# Fitting a three-helix minibinder to a ferredoxin-type protein

How can a small helical protein cover a surface that is oily in some places and charged in others? This site, on a 4Fe-4S ferredoxin-type domain-containing protein, presents a tryptophan among acidic residues, a polar histidine loop and a methionine-rich helical stretch. A binder has to bury the greasy groups without stranding the polar ones.

Target sequence: MNKFKVVKSWVTKAGLNACVLLVNDGSHHCGYVEVPEAIGHLDFYGWDEGTVDISVHGGVTYQGYPEWANDKQVIGFDCAHCDDMQKCPEHLKGTSMENMFMYTTGTWRDEEYCVNECESMAEQLINLVPKVSQ

Starting binder, 64 residues: RRMTYDELMEEIKRIAREDDDQEARMLYNYMRDFRREFGEVDEQNGPLLIRAAEEIIAEAEAAQ

Modelled complex:
Amino acid sequence: MNKFKVVKSWVTKAGLNACVLLVNDGSHHCGYVEVPEAIGHLDFYGWDEGTVDISVHGGVTYQGYPEWANDKQVIGFDCAHCDDMQKCPEHLKGTSMENMFMYTTGTWRDEEYCVNECESMAEQLINLVPKVSQ
Amino acid sequence: RRMTYDELMEEIKRIAREDDDQEARMLYNYMRDFRREFGEVDEQNGPLLIRAAEEIIAEAEAAQ
Repeated sequence: MNKFKVVKSWVTKAGLNACVLLVNDGSHHCGYVEVPEAIGHLDFYGWDEGTVDISVHGGVTYQGYPEWANDKQVIGFDCAHCDDMQKCPEHLKGTSMENMFMYTTGTWRDEEYCVNECESMAEQLINLVPKVSQ
Repeated sequence: RRMTYDELMEEIKRIAREDDDQEARMLYNYMRDFRREFGEVDEQNGPLLIRAAEEIIAEAEAAQ
């Protein structure tokens, strides 16, 4: 379906797995962080009101169990917002959908930007996990 | 019959979330961000985006 490439996969400073993907045939980056099981019942989706707020680029726009995460729950953000530059994917060239990329003249969000956003997301997630008293 | 702008946005959002549709997600993000700053996307400010929205919805309906 849509092609993606894992650009980076690592363990964040907060101890959660993260990755940055270049998605939609090279169109833009997305970043993802694994959700600790202890808080996996919370709704982080940034499009909705009343959810748990995670401060990240454009808000959380993914929460689920993608195949590439080996059935682990992740939350994610995308760099496909109004002020982001996006490249037209090869599979859309020559189609009517190509034209919508005329409106994507903002800032290209590179790997380093997304890595930093993932580090921030992971820290925020860990801060939500109840700490074990010693 | 004729979808309101809010109904259009909710349908695109549903497609983006349920089908993990990258184009629907891109379009929803744009329409949501644009609304906060400028208002609705329409035939004057974004005719090609309206066409994309209609096409995404039509394609999703055909797949049902």

All structures and outcomes here were computed rather than measured. Each trial changed the incumbent, the best design up to that point, and was compared with it.

## Trial 1: K13R and N29Y

The binder's Lys13 lay against target Trp47 and formed a salt bridge with Asp48, while its Asn29 hydrogen-bonded to target Trp47 and Asp78 and touched His81. With both replaced, predicted affinity decreased. The variant had no reliable pose. Tyrosine may be too bulky for that polar niche, but either change could have been responsible.

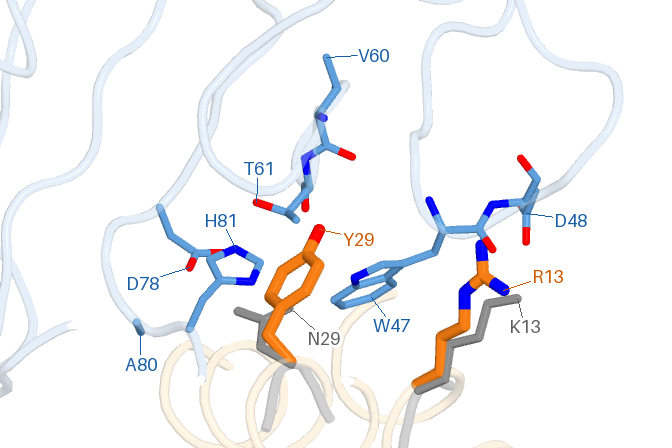
K13R and N29Y near Trp47, Asp48, Asp78 and His81, with old side chains gray, new ones orange and target residues blue. These views use one predicted model apiece and draw its polar contacts as dashes; the description keeps to bonds found in a majority of the models.

## Trial 2: K13F

Binder Lys13, the partner of target Trp47 and Asp48, became phenylalanine. Computed binding went down, and the binder's placement was uncertain. A ring can sit against tryptophan but cannot pair with aspartate, so the missing charge is a plausible cause.

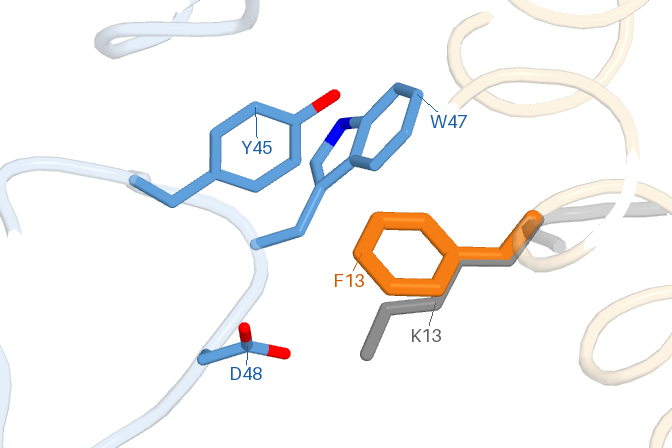
K13F beside target Tyr45, Trp47 and Asp48.

## Trial 3: A16F and N29L

Binder Ala16 touched target Trp47, and binder Asn29 bridged Trp47 and Asp78. The pair of changes brought a predicted loss, with no dependable complex. Phenylalanine might crowd the tryptophan, and leucine cannot make asparagine's side-chain hydrogen bonds, but the effects were not separated.

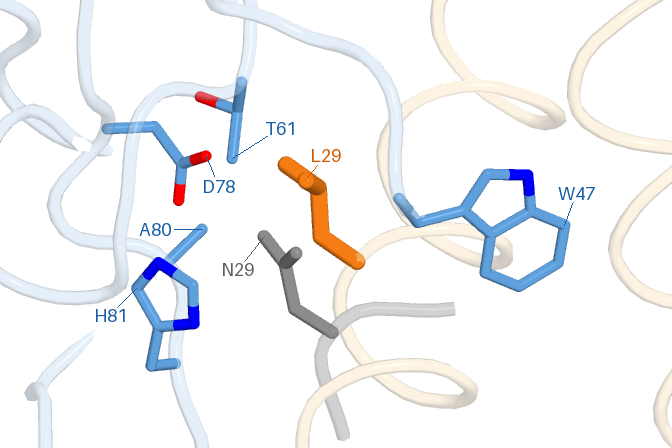
N29L among target Trp47, Asp78 and His81.

## Trial 4: Q22L

Gln22, early in the binder's second helix, rested on target Asn24. The leucine variant was predicted to bind more weakly. Without a trustworthy pose, no contact explained the result.

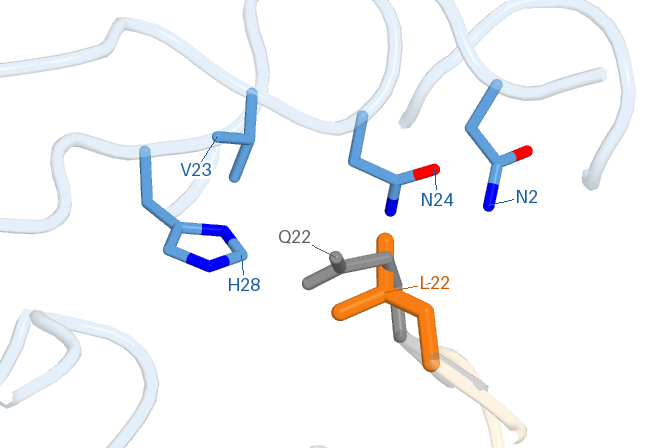
Q22L near target Asn2, Val23 and Asn24.

## Trial 5: D20N, Q22L and E23N

In the binder, loop residue Asp20 had no lasting target contact, Gln22 touched target Asn24, and Glu23 hydrogen-bonded to Asn24 while lying against Leu92, Met97 and Met100. Predicted affinity increased, and this variant became the incumbent.

The new Asn20 met target Tyr62, and Leu22 covered Asn2, Val23 and Asn24. Asn23 kept the bond to Asn24, added one to His91 and still touched Leu92. Elsewhere, binder Arg17 gained a salt bridge with target Asp43. Removing negative charge may have suited this acidic target. Since Q22L alone had lost ground, the gain belonged to the combination.

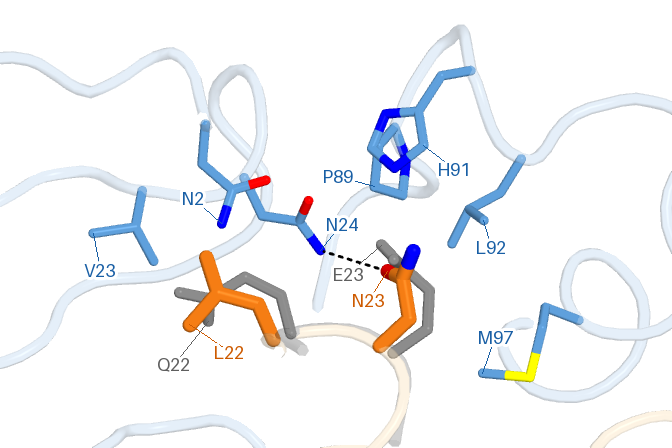
E23N and Q22L near target Val23, Asn24, His91 and Leu92.

## Trial 6: I56F

Ile56, on the binder's third helix, leaned on target Met97. Phenylalanine there produced a large predicted loss. No convincing pose emerged to show why.

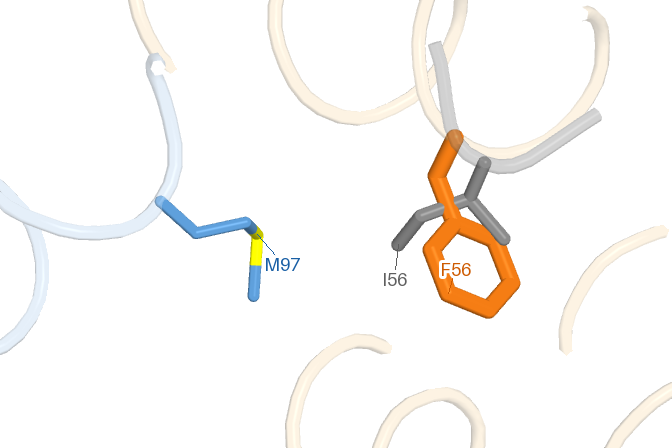
I56F beside target Met97.

## Trial 7: D33E

Binder Asp33 hydrogen-bonded to target His81 and the backbone of Cys82, and also nestled against Cys82. With glutamate, computed binding went down sharply. The change kept the charge and added just one methylene group, yet the pose became unreliable and the cause stayed unclear.

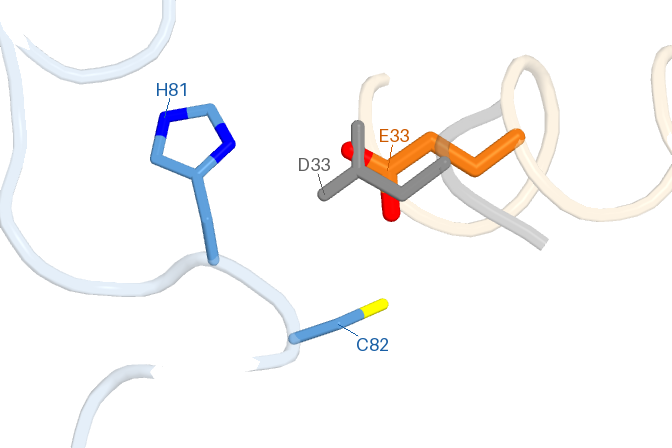
D33E beside target His81 and Cys82.

## Trial 8: D33E, L48I and I56F

The binder's Asp33 held target His81 and Cys82, its Leu48 touched Asn99 and Met100, and its Ile56 touched Met97. The triple variant was predicted to bind far more weakly, and could not be placed with confidence. D33E and I56F had each been costly on this incumbent, so little could be inferred about L48I.

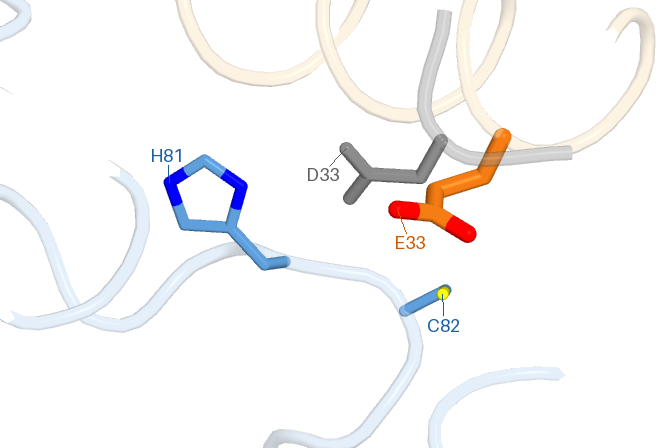
D33E with target His81 and Cys82.

## Trial 9: L8K and D33E

Leu8, in the binder's first helix, had no persistent target contact, while Asp33 bonded to target His81 and Cys82. Together the changes gave a predicted gain, and both were carried forward.

Glu33 preserved the hydrogen bonds and also lay against His81. Nearby, binder Tyr30 reached target His81 and binder Phe34 reached Cys82, although the Arg17 bridge to target Asp43 dropped out. Lys8 stayed clear of the target, yet it was the only difference from trial 7. It may have acted indirectly, through overall charge or the arrangement of the helices.

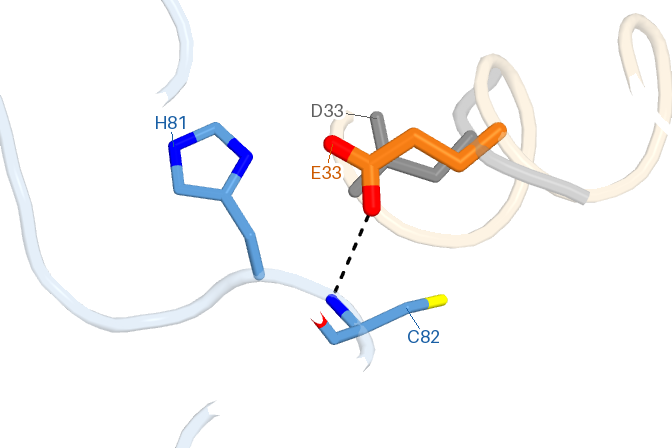
D33E next to target His81 and Cys82.

## Trial 10: I56F

Binder Ile56, the neighbor of target Met97, was again replaced by phenylalanine, now with Lys8 and Glu33 present. Computed binding went up, and the change was kept. Phe56 made no consistent contact with the target, so the interface offered no explanation. The contrast with trial 6 suggested that its effect depended on the rest of the binder.

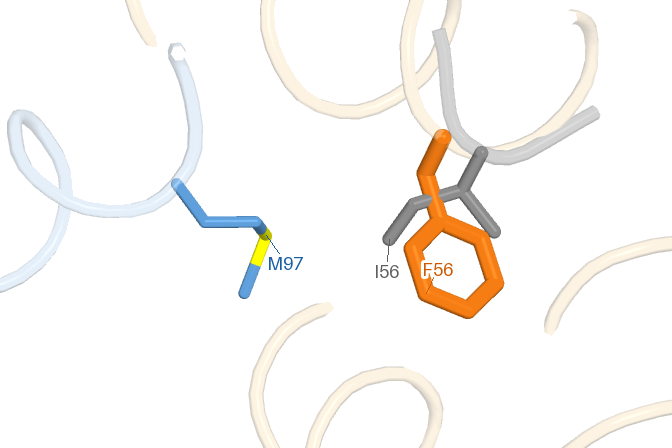
I56F near target Met97.

## Trial 11: L48I

In this incumbent, Leu48 of the third helix touched target Tyr103. The isoleucine variant was predicted to bind more tightly and took over as incumbent.

Ile48 contacted target Asn99, Met102 and Tyr103. Binder Leu49 also settled against Tyr103 and gained a backbone hydrogen bond with it, while binder Asn23 lost its bond to His91. Isoleucine branches closer to the backbone than leucine, which may have seated the helix better on this largely hydrophobic patch.

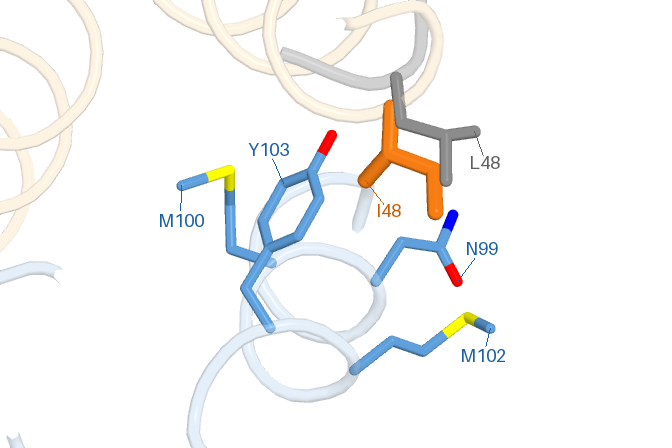
L48I among target Asn99, Met100, Met102 and Tyr103.

## Trial 12: K13R

Binder Lys13, still against target Trp47 and paired with Asp48, became arginine. Predicted affinity decreased steeply, and no credible pose remained. Positive charge was therefore not enough. Taken with K13F, this suggested that lysine's slim shape mattered, since both replacements end in broad, flat groups.

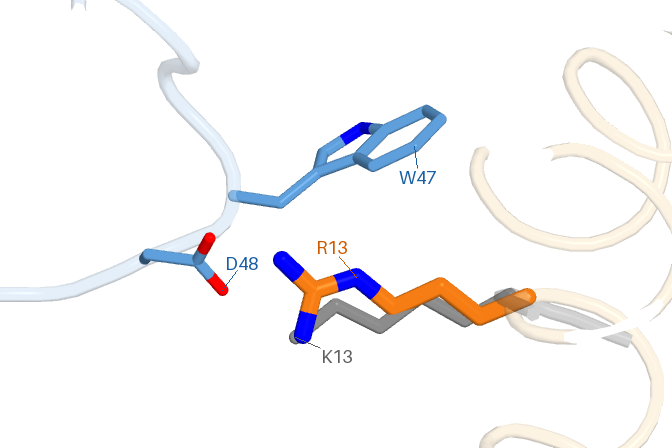
K13R beside target Trp47 and Asp48.

## Trial 13: L22K and R32M

Binder Leu22 covered target Val23 and Asn24, while binder Arg32 lay on Trp47 and hydrogen-bonded to the backbone of Gly46. The result was a large predicted loss, with the pose left unresolved. Lysine would bring charge next to a valine, and methionine cannot donate arginine's hydrogen bond. Either could have mattered.

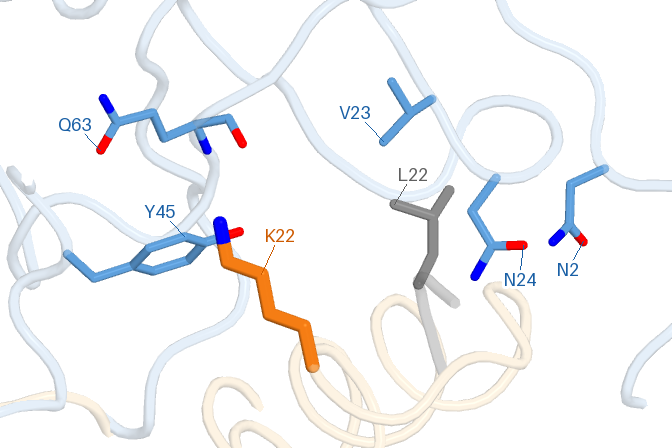
L22K near target Asn2, Val23 and Asn24.

## Trial 14: E55F

Glu55, on the binder's third helix, touched and hydrogen-bonded to target Ser96. With phenylalanine, computed binding fell a long way and the docking was uncertain. The serine probably needed a polar partner, which a phenyl ring could not supply.

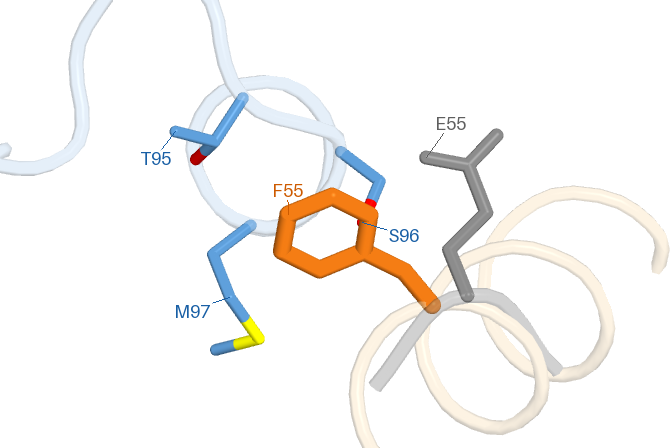
E55F beside target Thr95, Ser96 and Met97.

## Trial 15: M26L and Y30F

Binder Met26 reached target Ala80, Gln86, Met100 and Phe101, and binder Tyr30 lay across His81, Cys82, Met100 and Tyr103. This variant was predicted to bind much more weakly and lacked a clear pose. Both changes look conservative, but leucine gives up methionine's flexible reach and phenylalanine lacks tyrosine's hydroxyl. Neither was tested alone.

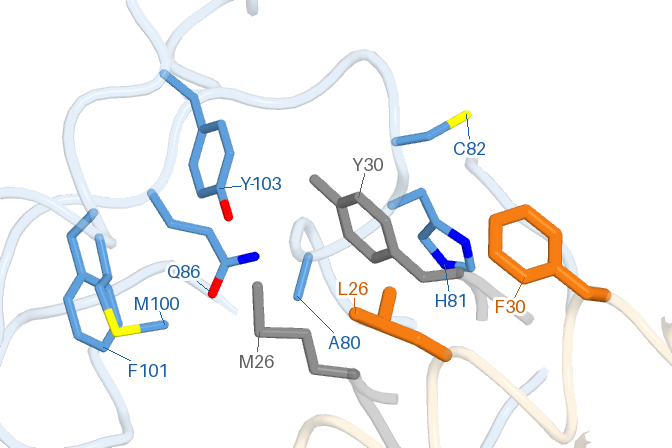
M26L and Y30F among target His81, Gln86, Met100, Phe101 and Tyr103.

## Trial 16: L27H

Leu27, in the binder's second helix, sat against target Met97 and Met100. Histidine caused a large decrease in predicted affinity, leaving no well-defined complex. A polar ring was probably a poor match for these oily side chains.

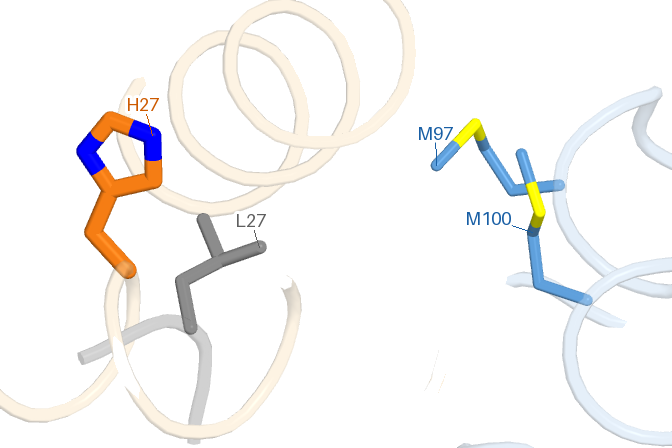
L27H beside target Met97 and Met100.

## What this target wants

The best design came from trial 11 and carried L8K, D20N, Q22L, E23N, D33E, L48I and I56F. It had a confidently modelled interface and was predicted to bind far more tightly than the starting binder.

Final sequence: RRMTYDEKMEEIKRIAREDNDLNARMLYNYMREFRREFGEVDEQNGPILIRAAEEFIAEAEAAQ

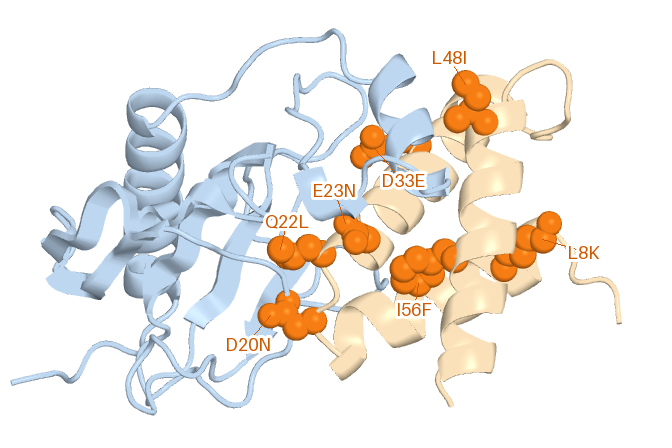
The final complex, with the target pale blue, the binder pale orange and side chains that differ from the start as orange spheres.

Around target Trp47, the predictions favored long, basic binder side chains that could touch the ring and reach polar partners: Lys13 and Arg17 to the nearby aspartates, and Arg32 to the Gly46 backbone. Binder Ala16, Arg25 and Tyr28 completed the cover.

At target Asp78, His81 and Cys82, the favored design offered hydrogen bonds from Asn29 and Glu33, though glutamate helped only in designs with Lys8. Binder Asn23 and Glu55 likewise gave target Asn24 and Ser96 polar partners, with Leu22 covering target Val23.

Along target Met97 to Tyr103, the predictions favored hydrophobic and aromatic packing from binder Met26, Leu27, Tyr30, Phe34, Ile48, Leu49 and Ala52.

They argued against arginine or phenylalanine at binder position 13, histidine at 27 and phenylalanine at 55, and, less firmly because those changes came in pairs, against replacing Asn29. They also favored judging a change in context: Q22L, D33E and I56F each brought a predicted loss alone, yet all ended up in the best design.